Reading a nanobody interface on an MmcQ/YjbR protein, mutant by mutant

The surface this nanobody covered was a stretch of beta strands and their neighboring loops on an MmcQ/YjbR family DNA-binding protein from Alphaproteobacteria. It offered a tryptophan on a strand, a tyrosine in a loop, a few other greasy side chains, and a scattering of charged and polar groups.

The target sequence: MTPARLRKHCLSLPGADCVVQWGDDQIYKIAGKMFAATDSACTRVSFKCSDEAFHVLVESGVGEPAPYLARAKWVQVSPAAMPPEELQMRLTQAYAIVRSKLTKKLQSALPPFDGGSLL

The starting nanobody: EVQLVESGGGVVQPGGSLRLSCAASGFTLSDSFMSWVRQAPGKGPEWVSSIIGGVDLTLYADSVKGRFTISRDNSKNTLYLQMNSLRPEDTALYYCAKEKSIFSPTYDYSSQGTLVTVSS

Every structure and binding outcome described here was computed rather than measured. Residues are numbered sequentially along each chain, not by an antibody scheme.

In the starting model, target W22 lay against binder F33, I52 and I102, while target Y68 met binder F33, W47, L59, E99 and P105. Binder D56 and D62 formed salt bridges with target K33 and R71, respectively. All mutations were in the binder, and each mutant was made from the running best and compared with it.

The first mutant was V55Y+F103S. Binder V55 had rested against target K29 and M34, and binder F103 had covered target D25, A37, T38, D39, R44, V45, S46 and Q76. The change was predicted to hurt binding and was dropped. The mutant could not be placed reliably on the target. Serine probably left much of that broad patch bare, although the bulkier tyrosine could also have been responsible.

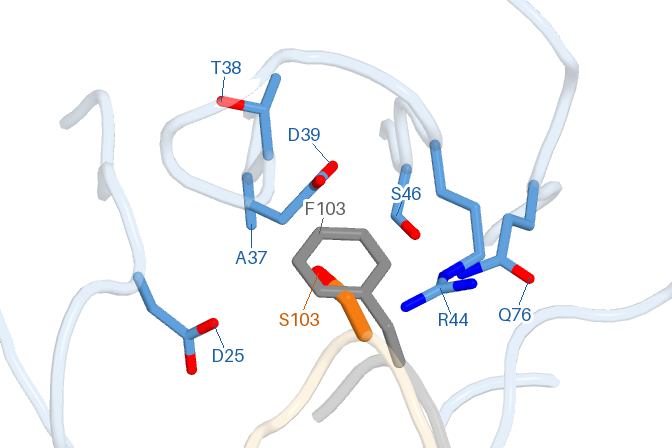
F103S beside target D25, A37, R44 and Q76, with the old side chain in gray, the new one in orange and target residues in blue. Here and below, any dashes link polar atoms that lie close in one sampled model; the text counts only contacts that most of the models share.

In E99W+F103E, the same phenylalanine changed along with binder E99, which had lain against target Y68 and hydrogen bonded to it. The pair made the nanobody bind far worse in the prediction, with no trustworthy pose, and the start remained the running best. Plausible costs included losing that hydrogen bond and putting a negative charge near target D25 and D39, but their shares could not be separated.

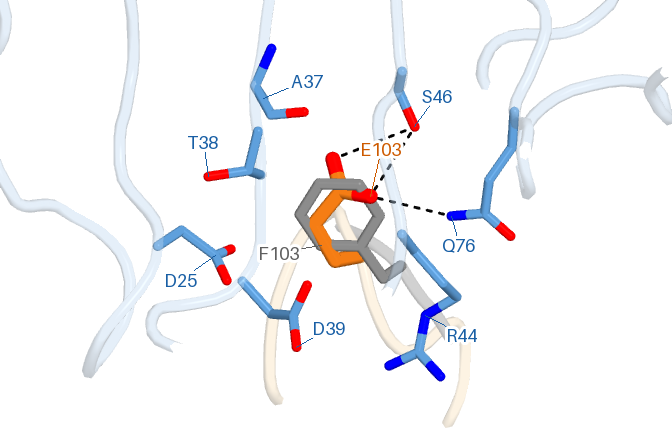
F103E with target D25, D39, R44 and their neighbors.

S32W enlarged a binder serine that had only grazed target W22. In this variant the modelled interaction was weakened, so the serine stayed. No dependable structure emerged to show why, though a large indole ring may simply have lacked room.

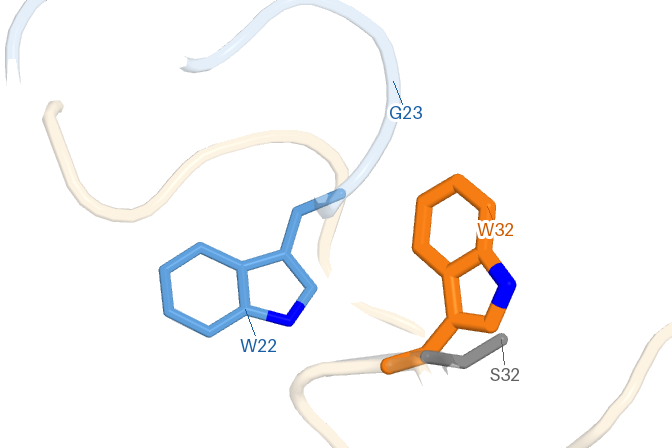
S32W near target W22 and G23.

K100I replaced a binder lysine that also made only glancing contact with target W22. The change was predicted to be neutral for binding and was not carried forward. Isoleucine brushed target W22, G23 and D25 without settling against any of them, which suggested that neither side chain contributed much.

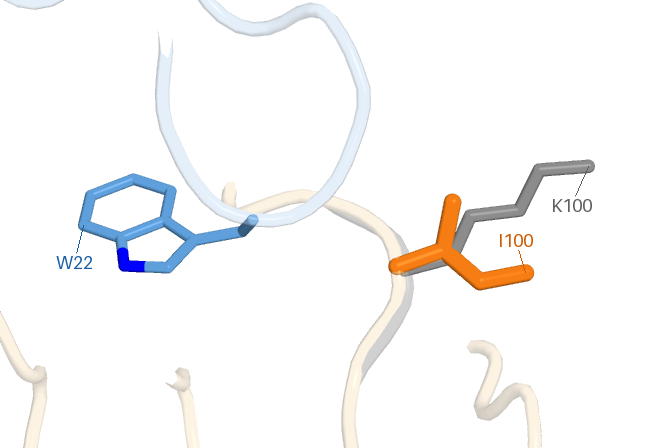
K100I next to target W22.

Next came F33W+L57V. Binder F33 had touched both target W22 and Y68, while binder L57 had just reached target M34 and L69. The computed verdict was a nanobody that bound worse, and both mutations were set aside. Its pose was uncertain. An oversized ring at 33 was one possible cause, and a shorter reach at 57 another.

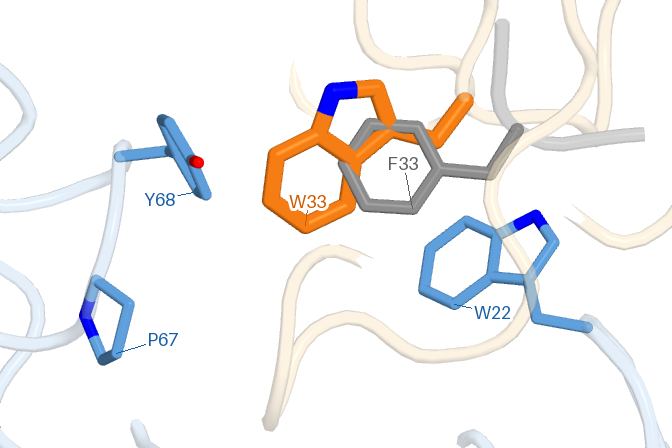
F33W among target W22, P67 and Y68.

L59V shortened a binder leucine that had leaned on target Y68 and L69. The predicted interaction was strengthened, and this mutant became the running best. Valine only skimmed target Y68 in the new model and no longer reached L69. The contacts did not explain the gain, a reminder that more contact is not always better.

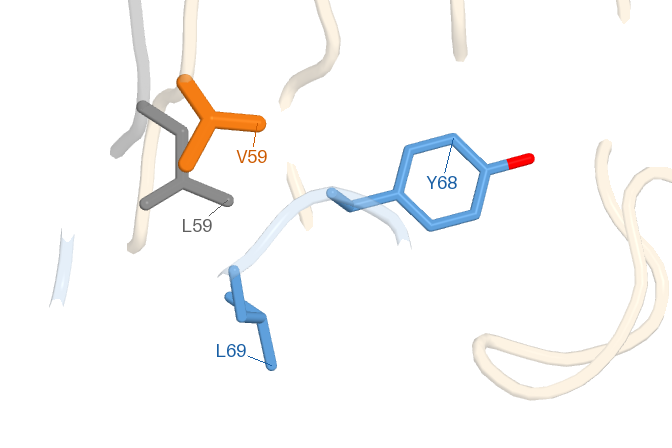
L59V beside target Y68 and L69.

F33W was then tried alone on the new running best, again replacing the ring that bridged target W22 and Y68. The change was predicted to hurt binding severely, and phenylalanine was kept. There was no convincing pose, but here the loss belonged to the tryptophan alone. Being aromatic was apparently not enough, perhaps because the space suited only a smaller ring.

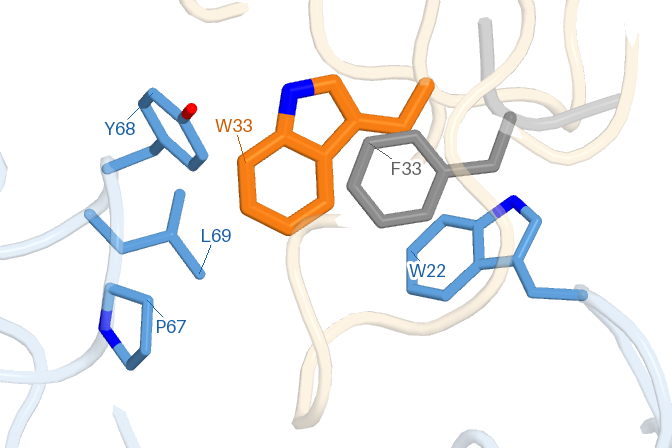
F33W with target W22, P67, Y68 and L69.

S101G+P105E altered the binder's third hypervariable loop, where S101 had hydrogen bonded to target D25 and P105 by now only brushed target Y68. Together the mutations made the nanobody bind worse in the model, and neither was kept. Glycine lost the hydrogen bond, while glutamate settled against target Y68. Elsewhere, binder I102 gained contact with target L69, and binder F103 lost target V45. Adding glycine and removing proline both tend to loosen a loop, which may have outweighed the new contacts.

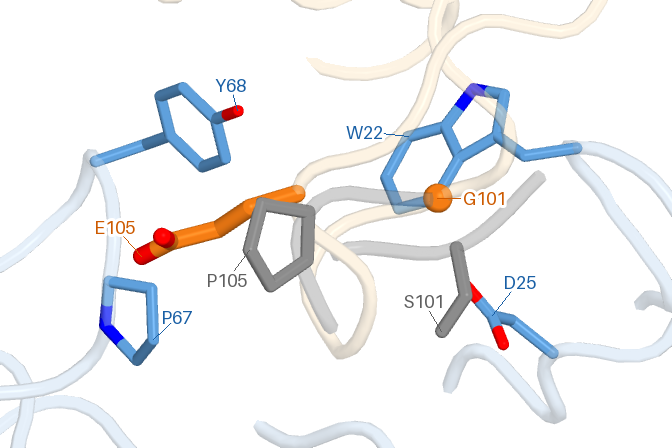
S101G+P105E with target W22, D25, P67 and Y68.

S32V returned to the binder serine at the edge of target W22. In this variant the computed interaction was weakened, and the running best stood. No reliable pose was available. Since valine and tryptophan had both fared worse, the position seemed to prefer something small or polar.

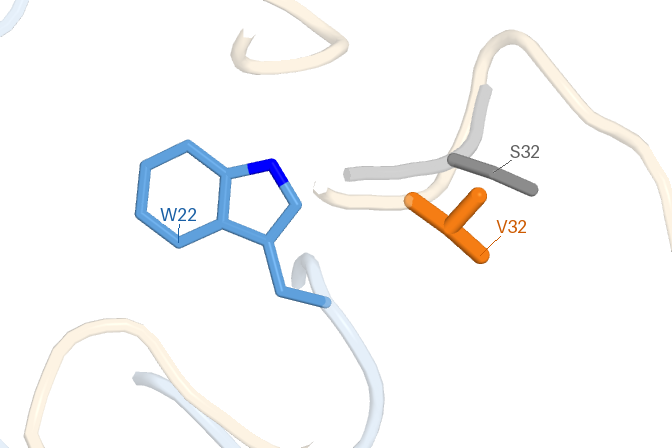
S32V next to target W22.

S101D put aspartate in place of the binder serine that hydrogen bonded to target D25. The change was predicted to hurt binding badly and was discarded. The complex could not be modelled with confidence, but repulsion between neighboring carboxylates was a reasonable explanation.

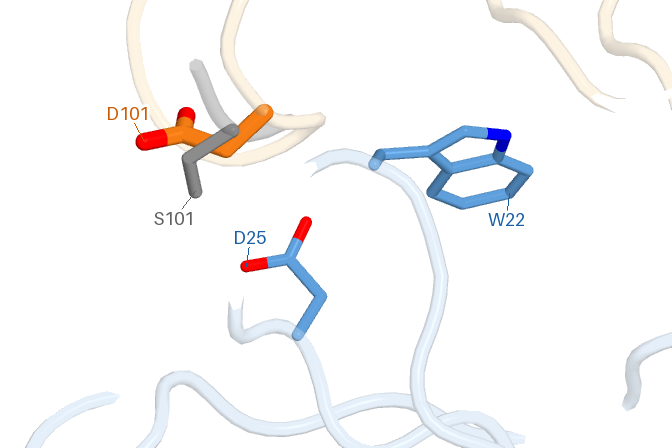
S101D near target W22 and D25.

S101V exchanged the same serine, and its hydroxyl facing target D25, for an uncharged, branched side chain. This made the nanobody bind far worse by prediction, again without a credible pose, so serine remained. Charge could not explain this loss. The results at 101 were consistent with a tight, polar spot that accepted neither an acid nor greasy bulk.

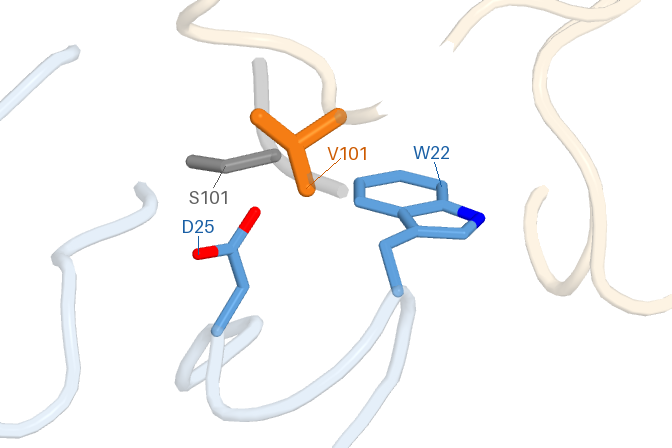
S101V near target W22 and D25.

L57M+I102L swapped hydrophobic residues for others of similar size. Binder L57 had lightly touched target L69, and binder I102 had sat against target W22 while its backbone hydrogen bonded to target D25. The modelled interaction was strengthened, and both mutations joined L59V in the running best. M57 now rested against target L69, and L102 kept the old contacts while adding target M34, although binder F103 lost touch with target V45. A closer fit to the greasy part of the site probably helped, but neither mutation could be credited alone.

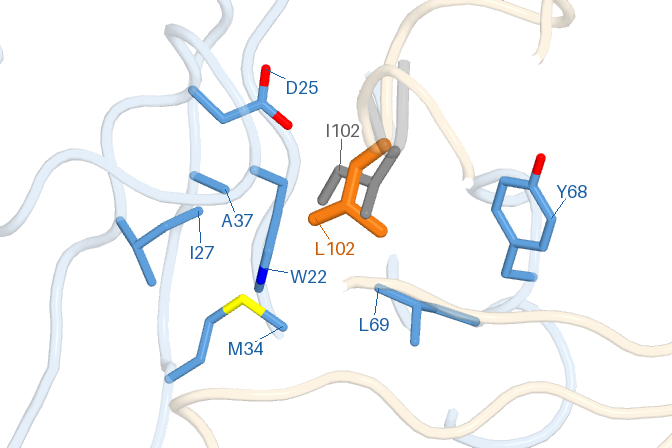
I102L surrounded by target residues including W22, D25, M34 and L69.

F33A cut the binder ring between target W22 and Y68 down to a methyl group. The change was predicted to hurt binding greatly and was not kept. The model gave no clear placement, but alanine was presumably too short to span the two aromatic residues.

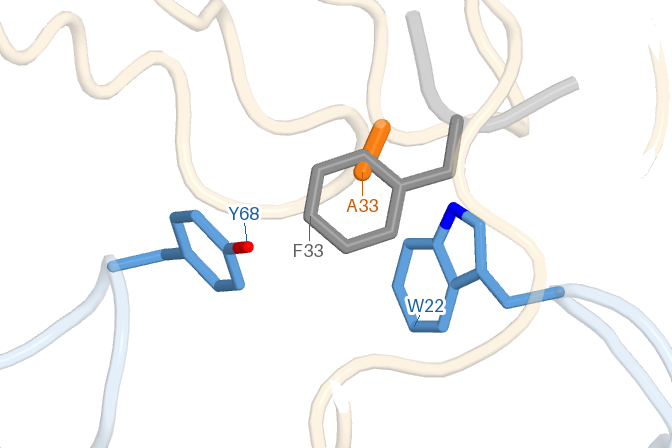
F33A with target W22 and Y68.

I52L moved the branch point of a binder side chain that lay against target W22. It made the nanobody bind better in the prediction and entered the running best. Leucine still lay against target W22, while binder S101 lost its hydrogen bond to target D25 and binder L102 lost contact with target M34. Leucine's shape may have suited the indole better, though no new contact accounted for the gain. The S101 hydrogen bond was evidently dispensable in this setting.

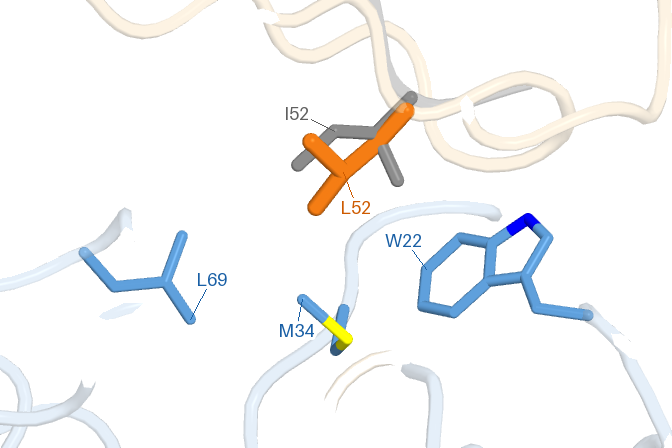
I52L near target W22, M34 and L69.

F33V placed a medium-sized hydrophobic residue where the binder phenylalanine had touched target W22 and Y68. In this variant the predicted interaction was greatly weakened, and F33 stayed. Valine kept contact with target W22 but not Y68, and binder K65 lost its contact with target R71. With alanine and valine apparently too small and tryptophan too large, phenylalanine looked like the best fit for joining both target rings.

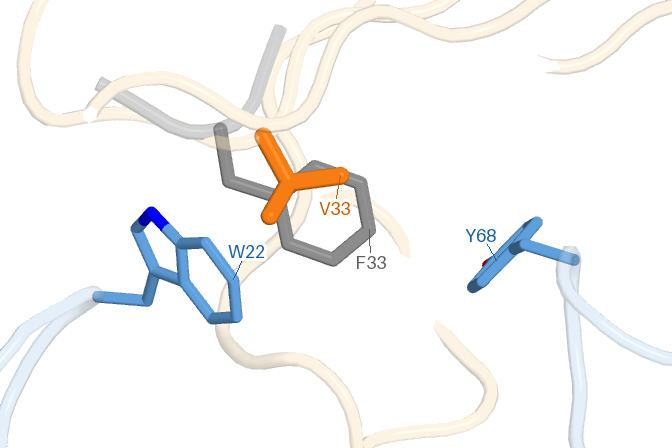
F33V with target W22 and Y68.

L52D+F103Y changed the binder leucine on target W22 and the binder ring spread over target D25, A37, T38, D39, R44, S46 and Q76. The change was predicted to hurt binding heavily and was rejected. No secure pose was found. Burying a charge against tryptophan was a likely cost, but the added hydroxyl at 103 was never tested separately.

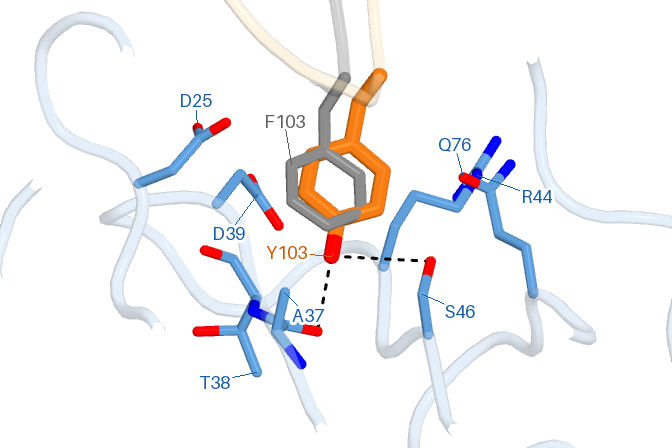
F103Y with target D25, A37, R44, Q76 and their neighbors.

In S35Y+V55N, binder S35 had made faint contact with target Y68, and binder V55 had nestled against target W22, K29 and M34. The pair made the nanobody bind far worse in the computation, leaving the running best unchanged. Its position on the target was unresolved. Tyrosine may have crowded target Y68, or the polar asparagine may have been a poor match for a hydrophobic contact.

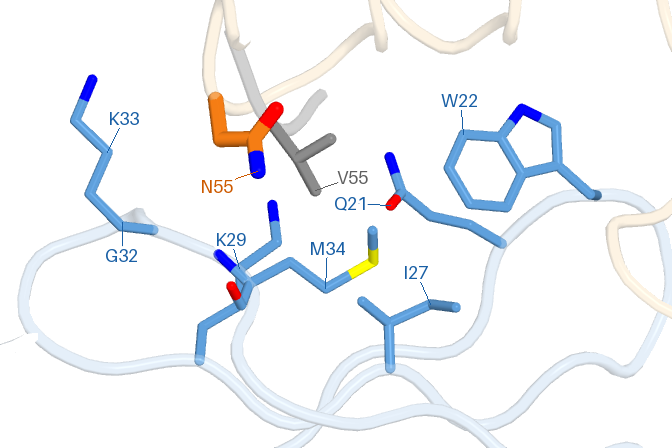
V55N among target residues including W22, K29, K33 and M34.

The best design overall carried I52L+L57M+L59V+I102L. It had a confidently modelled interface and was predicted to bind far better than the start.

Its sequence: EVQLVESGGGVVQPGGSLRLSCAASGFTLSDSFMSWVRQAPGKGPEWVSSILGGVDMTVYADSVKGRFTISRDNSKNTLYLQMNSLRPEDTALYYCAKEKSLFSPTYDYSSQGTLVTVSS

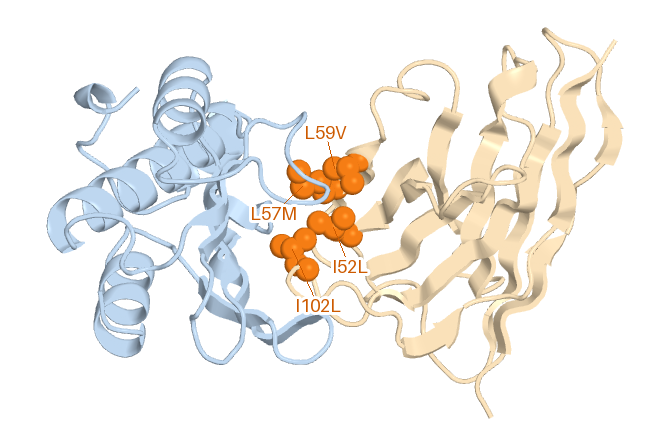
The whole final complex, with the target in pale blue, the binder in pale orange and the side chains that differ from the start as orange spheres.

The predictions favored a binder that fitted closely around target W22 and Y68. The clearest requirement was phenylalanine at binder position 33, touching both. Around it they favored moderate hydrophobic side chains: binder L52, V55 and L102 on target W22, binder M57 and L102 on target L69, and binder V59 alongside W47 and the hydrogen bonding E99 on target Y68. Binder F103 covered the broad patch around target A37 and R44, and every mutant that replaced it fared worse, though always with a second mutation present.

The favored design also kept backbone hydrogen bonds from binder G53, G54 and L102 and salt bridges from binder D56 and D62, none of which was tested directly. Serine was preferred at binder positions 32 and 101. By these predictions, the things to avoid were resizing the side chain at 33, adding bulk at 32 or 101, placing an acid beside target D25 and, less certainly, putting polar groups at 52 or 55. What this surface rewarded was modest reshaping of hydrophobic side chains around an intact aromatic core.